# Designing a minibinder against DNA topoisomerase IV

The target is DNA topoisomerase IV from Flavobacteriales, possibly a single domain of it.

Target sequence: MRFILLVLLLSFVSCYETARNCKDYKTGEFYSEVVINDQLFESKFKRTEDLQVETYNNKIDSTKLRWINNCEVIFKTINPKNMAEQKDIHLKILTTTDSSYTFEYSYVGETKKQKGVAYKIK

Starting binder sequence: NKIEELAKEVYKIVEKMSDEELLKLVKEKIKIGKKLIKEHMKSFSEEDKDDLTMGYNNLKAAERDLKLGKKPSKEIVAVAVAAIIIIAALA

Co-folded model of the target and the binder:
Amino acid sequence: MRFILLVLLLSFVSCYETARNCKDYKTGEFYSEVVINDQLFESKFKRTEDLQVETYNNKIDSTKLRWINNCEVIFKTINPKNMAEQKDIHLKILTTTDSSYTFEYSYVGETKKQKGVAYKIK
Amino acid sequence: NKIEELAKEVYKIVEKMSDEELLKLVKEKIKIGKKLIKEHMKSFSEEDKDDLTMGYNNLKAAERDLKLGKKPSKEIVAVAVAAIIIIAALA
């Protein structure tokens, strides 16, 4: 019992340095800030297992999600209006804390990354 | 690099801070970082933009933790604070 407790404490410290708890951020309500084209944008959204719903300036946008693994997700365009909107978005969670995550995303097939932070409201 | 070297010195300071003092510091550097993004971002190199964005994002995450009574990584806070300081000196 004492040995198991010691191992658990060491594992906790090690996991705290390297672990990402991405599963905690697969669903919920979120506030985020992201830098796009050298400008900072704010967003609030709700995420379910397969859908993200964002409200911006009294508009409602929906995007289908496909999680590749616990920390990477593809956003699928539902109603593309032009060629740029036809491209899926690949989002990678970079770090997690107890209440938030940092991330980067790009259009699939492109190298330019947009970076941001999000935290769970609910 | 310069951010890593400064972060070692910042860490010595932040490791001794109470949560209240740390939150005050984090809020101060968030304000500076947001201003740098809004007013100076286009003038920075891509590397400096990345450092500024990393610093800002990590400080926002730490602010959220502290407001919820949670303990952010003081190492990550020190690196983020150092990034804001270095980038502010370039502006």

All structures and binding effects described here are computed predictions, and none has been measured.

## The loop and helix 3 against target D98 and G116

Round 1 makes the binder mutation K70V, and the variant is predicted to bind far more weakly than the parent, the best design so far. K70 sits in a binder loop, lying against target D98 and hydrogen-bonding to its backbone. Valine's short side chain cannot donate a hydrogen bond, which may matter, but the variant cannot be placed reliably on the target, so its contacts are unknown.

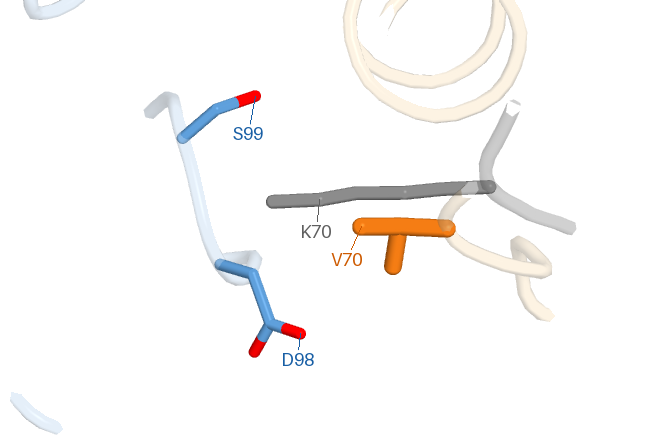
K70V near target D98 and S99, with the old side chain in gray, the new one in orange and target residues in blue. In every panel, a dashed line is a polar contact in that particular model; the text follows the consensus of the predictions, so the two can differ.

Round 2 tries N57W, and predicted binding is again much weaker. From binder helix 3, N57 hydrogen-bonds to the backbone of target G116 and nestles against target G116 and V117. No dependable complex emerges with tryptophan, which is probably too large for such a close approach to a strand.

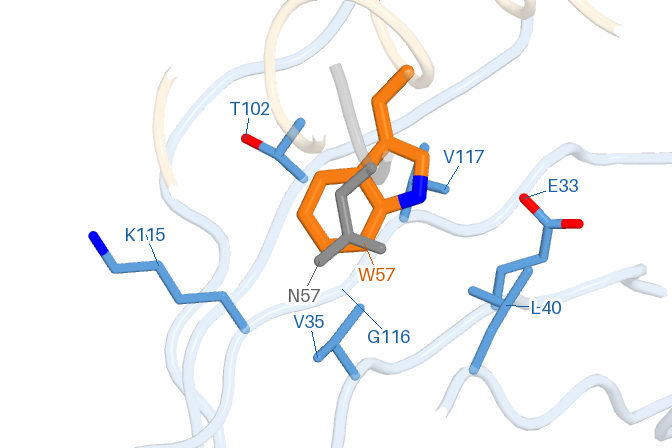
N57W beside target K115, G116 and V117.

## Helices 2 and 3 across the target's strands and loops

With M41H and N58S, round 3 is predicted to bind far more weakly. Binder M41, on helix 2, rests against target D38, while binder N58, on helix 3, only grazes target T95 and T102. A rigid histidine ring may fit less well than flexible methionine, but the binding geometry is uncertain and the two mutations cannot be separated.

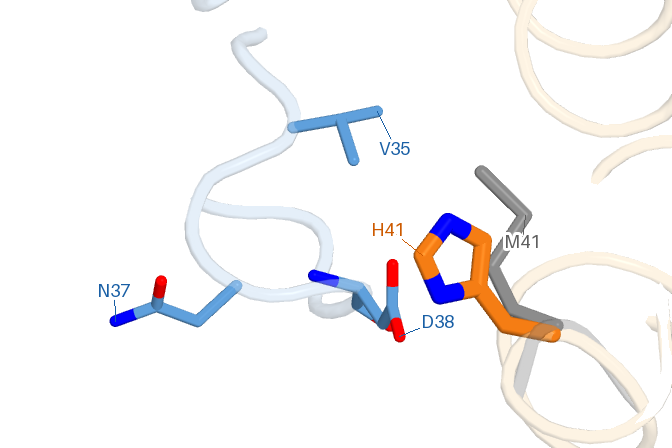
M41H near target V35, N37 and D38, with the variant laid onto the parent's pose.

Round 4 pairs N57Q with D65N, giving a large drop in predicted binding. Besides the bond from binder N57 to target G116, this puts at risk the hydrogen bonds from D65, also on helix 3, to target T97 and S99, including the latter's backbone. The variant has no trustworthy placement. Glutamine moves the amide one carbon outward and asparagine removes a charge, and either could upset closely aligned hydrogen bonds.

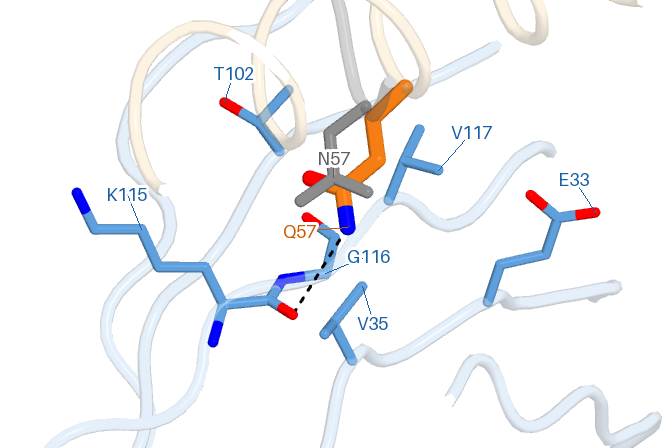
N57Q beside target K115, G116 and V117.

## The surface around target E33 and D38

Round 5 makes K60R, which is predicted to bind more tightly. On binder helix 3, lysine forms a salt bridge with target E33 and touches target V117. Arginine keeps the bridge and trades the other contact for a hydrogen bond to target Y119. Its broad guanidinium group can serve two partners at once, a plausible source of the gain. K60R is carried forward in the new parent.

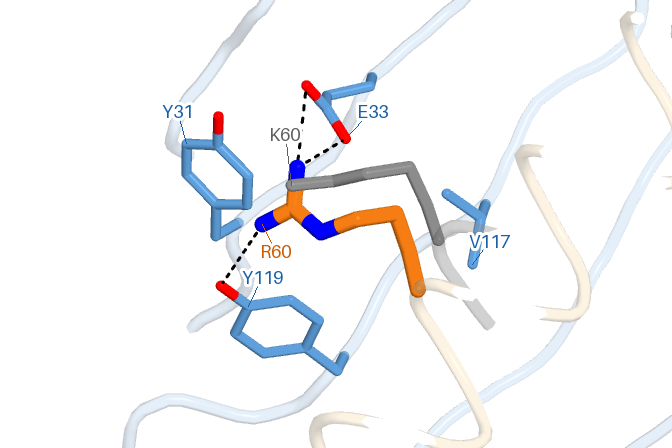
K60R among target Y31, E33, V117 and Y119.

Round 6 combines K34G and Y56F, and the design is expected to bind much more weakly. Binder K34 on helix 2 and Y56 on helix 3 both lean on target L40, and the tyrosine also contacts and hydrogen-bonds to target E33. Phenylalanine lacks the hydroxyl for that bond, while glycine removes a side chain and tends to loosen helices. Either could explain why no reliable complex is found.

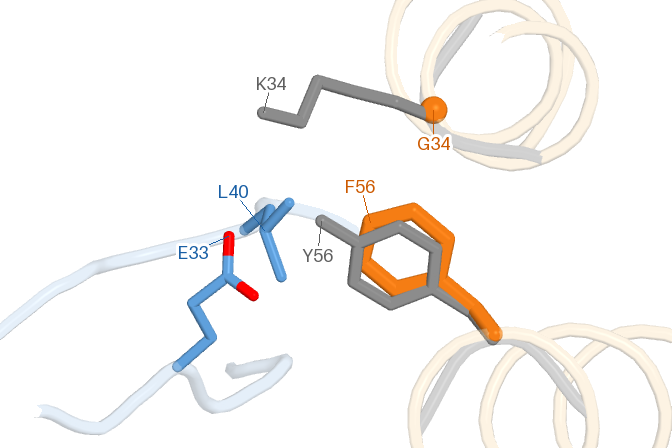
Y56F and K34G near target E33 and L40, with the variant laid onto the parent's pose.

K49R, in round 7, sharply weakens predicted binding. K49 on binder helix 3 lies against target D38 and forms a salt bridge with it, whereas arginine holds no steady contact. Binder K42 and Y56 also lose their packing against target D38 and E33, respectively, and new contacts from binder I37 to target V35 and D38 apparently do not compensate. Side-chain shape seems to matter here as well as charge.

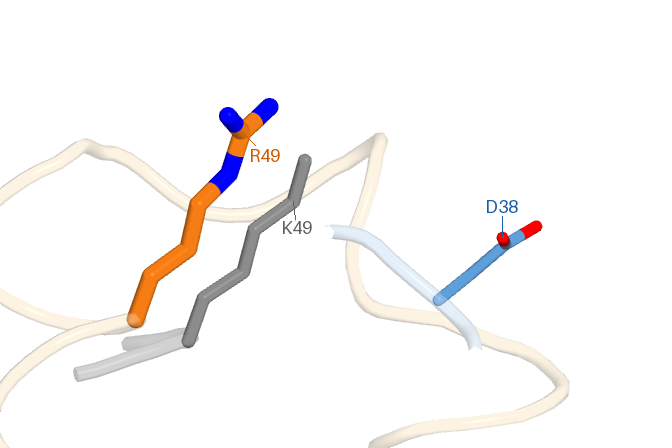
K49R beside target D38.

## The stretch from target T95 to K120

Round 8 tries K70R, and the variant is predicted to bind far more weakly. Arginine preserves both the packing and the backbone hydrogen bond at target D98, but binder D65 loses its bond to the backbone of target S99. The larger group may disturb its neighbor, though the contacts do not fully explain so large a loss.

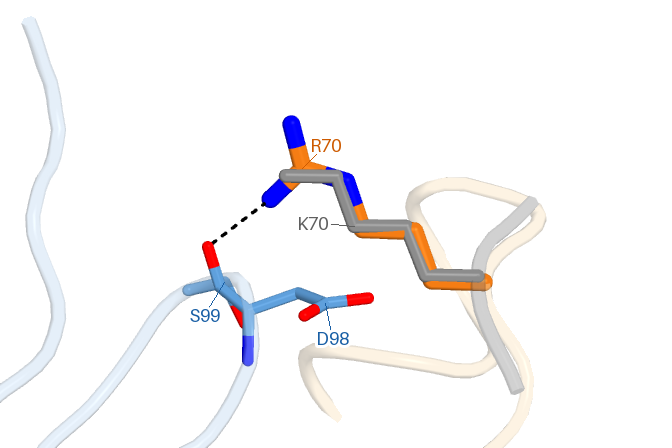
K70R near target D98 and S99.

In round 9, M54G makes predicted binding much weaker. Methionine on binder helix 3 rests against target K115, while glycine makes no lasting contact, and binder D65 again loses its bond to the backbone of target S99. Lost packing and a more flexible helix are both plausible causes.

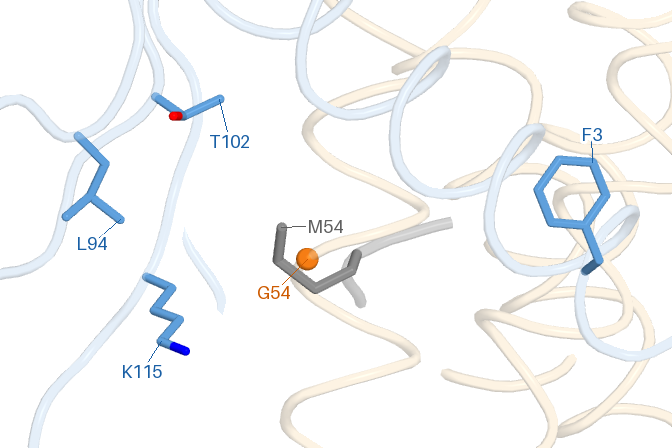
M54G with target F3, L94, T102 and K115.

Round 10 introduces A61Q and R64H, and the result is expected to bind far more weakly. On binder helix 3, A61 brushes target T97, S99, S100 and V117, while R64 lies along target Y119 and hydrogen-bonds to the backbone of target K120. Glutamine may crowd a small space, or histidine may fall short of the backbone. With the complex unresolved, neither can be singled out.

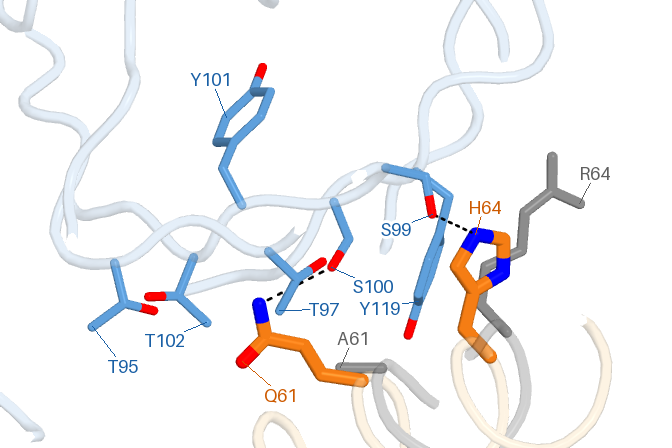
A61Q and R64H near target T97, S99, S100 and Y119.

Round 11 joins M54F to the reversal R60K, and predicted binding falls steeply. The parent's M54 touches target K115, and its R60 engages target E33 and Y119, but the variant finds no convincing position. Since the starting design does dock with lysine at 60, the stiff, bulky phenylalanine is the likelier cause of that disruption.

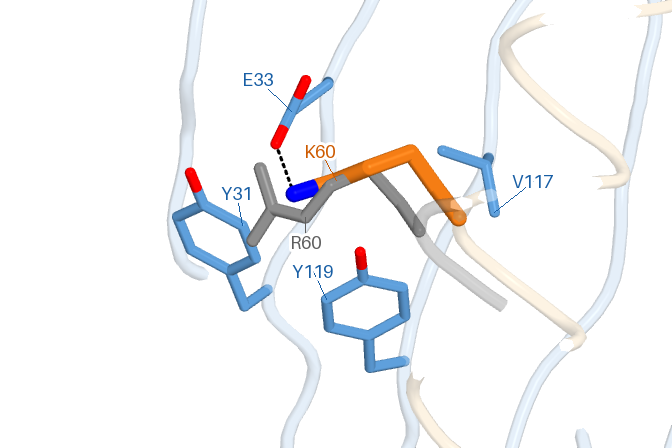
R60K among target Y31, E33, V117 and Y119.

E4Y and N57W together, in round 12, are predicted to bind much more weakly. E4, on binder helix 1, has no steady target contact, whereas binder N57 holds the backbone of target G116. The variant's placement is uncertain, as it is with N57W alone, so tryptophan is probably enough to explain the loss.

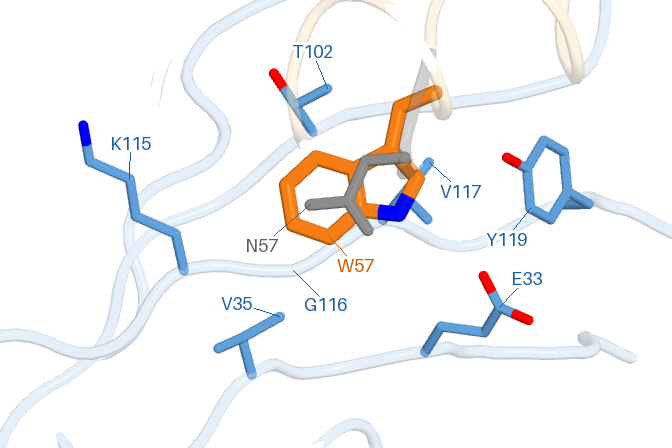
N57W near target G116, V117 and Y119.

## The face toward target D38, V35 and G116

Round 13 makes M41R and A80R, with far weaker binding predicted. Binder M41 meets target D38, while A80 on binder helix 4 has no regular contact with the target. Arginine near an aspartate might suggest a salt bridge, yet no dependable complex forms. The cause could be a poor fit at 41 or a disturbed binder fold at 80.

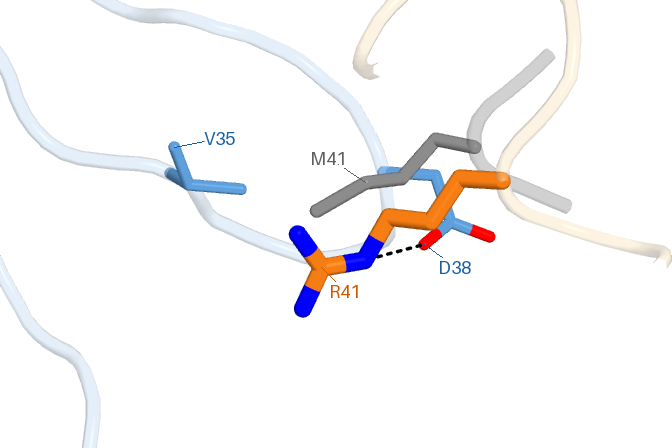
M41R near target V35 and D38.

Round 14, with N1D and M41S, is also predicted to bind far more weakly. The binder's first residue has no steady target contact in either form, and serine loses methionine's contact with target D38. The binder shifts, its K42 and K49 no longer packing against target D38 while its I37 meets target V35. Serine may be too small to support this patch, though its effect is not isolated.

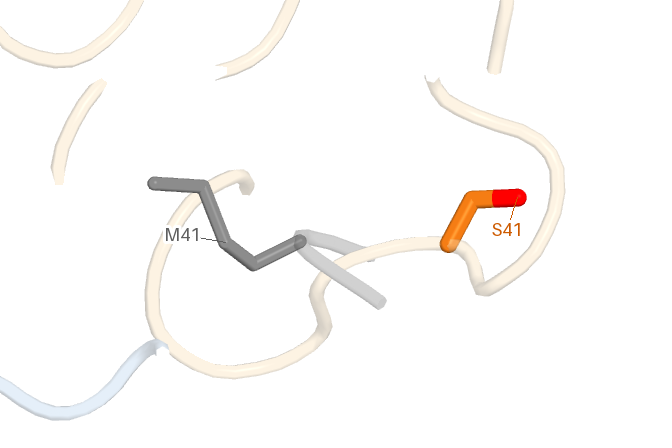
M41S, with the parent laid onto the new pose and no target residue close enough to draw.

Round 15 combines E4D and T53I, and the design is predicted to bind more tightly. Binder position 4 still has no steady target contact. On binder helix 3, isoleucine sits against target V35 as threonine does, and its larger, wholly nonpolar side chain may suit valine better, though neither mutation is tested alone. The gain comes despite binder K42 losing contact with target D38 and binder R60 losing its hydrogen bond to target Y119, so that bond appears dispensable. Both mutations join the parent.

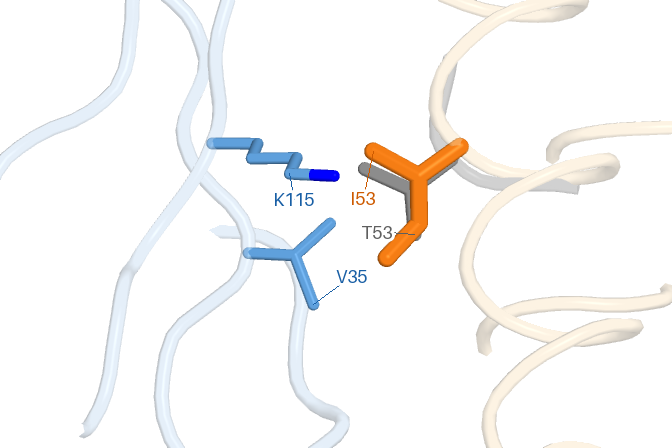
T53I near target V35 and K115.

Round 16 pairs K49L with N57F, and much weaker binding is predicted. Leucine cannot form binder K49's salt bridge with target D38, and phenylalanine's side chain cannot replace binder N57's hydrogen bond to target G116. No reliable arrangement is found, and either loss could be responsible.

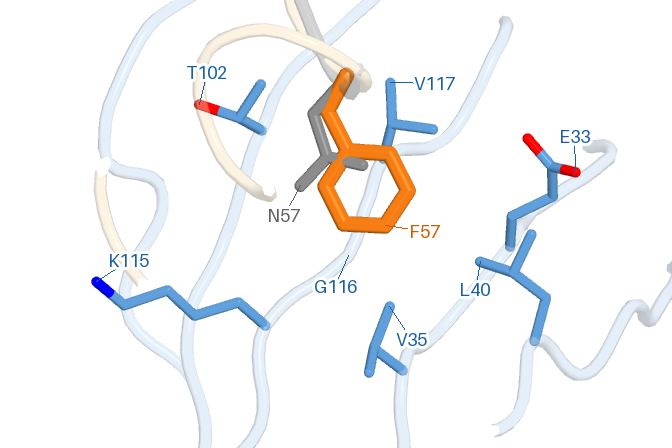
N57F beside target K115, G116 and V117.

## The interface as a whole

The best design comes from round 15 and carries E4D, T53I and K60R. It is predicted to bind far more tightly than the starting design, with a confidently modelled interface.

Final binder sequence: NKIDELAKEVYKIVEKMSDEELLKLVKEKIKIGKKLIKEHMKSFSEEDKDDLIMGYNNLRAAERDLKLGKKPSKEIVAVAVAAIIIIAALA

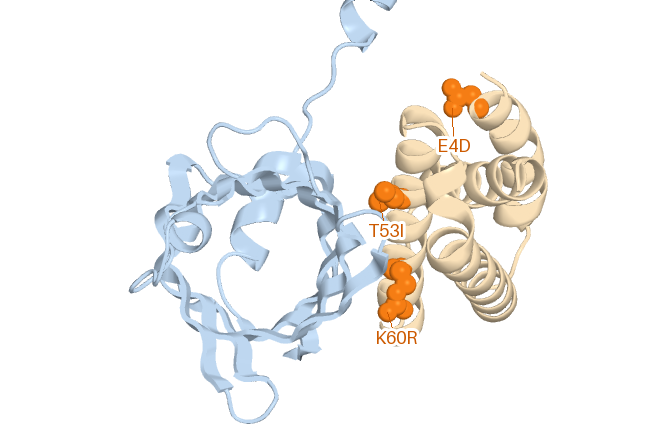
The final complex, with the target in pale blue, the binder in pale orange and side chains that differ from the start as orange spheres.

The predictions favor a binder whose helix 3 carries most of the interface. Its charged K49, D50 and R60 pair with target D38, K115 and E33, respectively. Nonpolar binder I53 covers target V35, and binder Y56 offers a ring to target L40 and a hydroxyl to target E33. From helix 2, the long, flexible K34 and M41 add packing against target L40 and D38.

They also favor polar side chains sized to reach the target's backbone: binder N57 to target G116, binder R64 to target K120, binder D65 to target S99 and binder K70 to target D98. Evidence is most direct at binder positions 49, 54, 57, 60 and 70, where single mutations are tested.

The predictions argue against aromatic bulk at binder position 57, glycine or phenylalanine in place of binder M54 and valine at 70, and more tentatively against replacing binder M41. Preserving charge is no guarantee either, since they prefer arginine at binder position 60 but lysine at 49 and 70.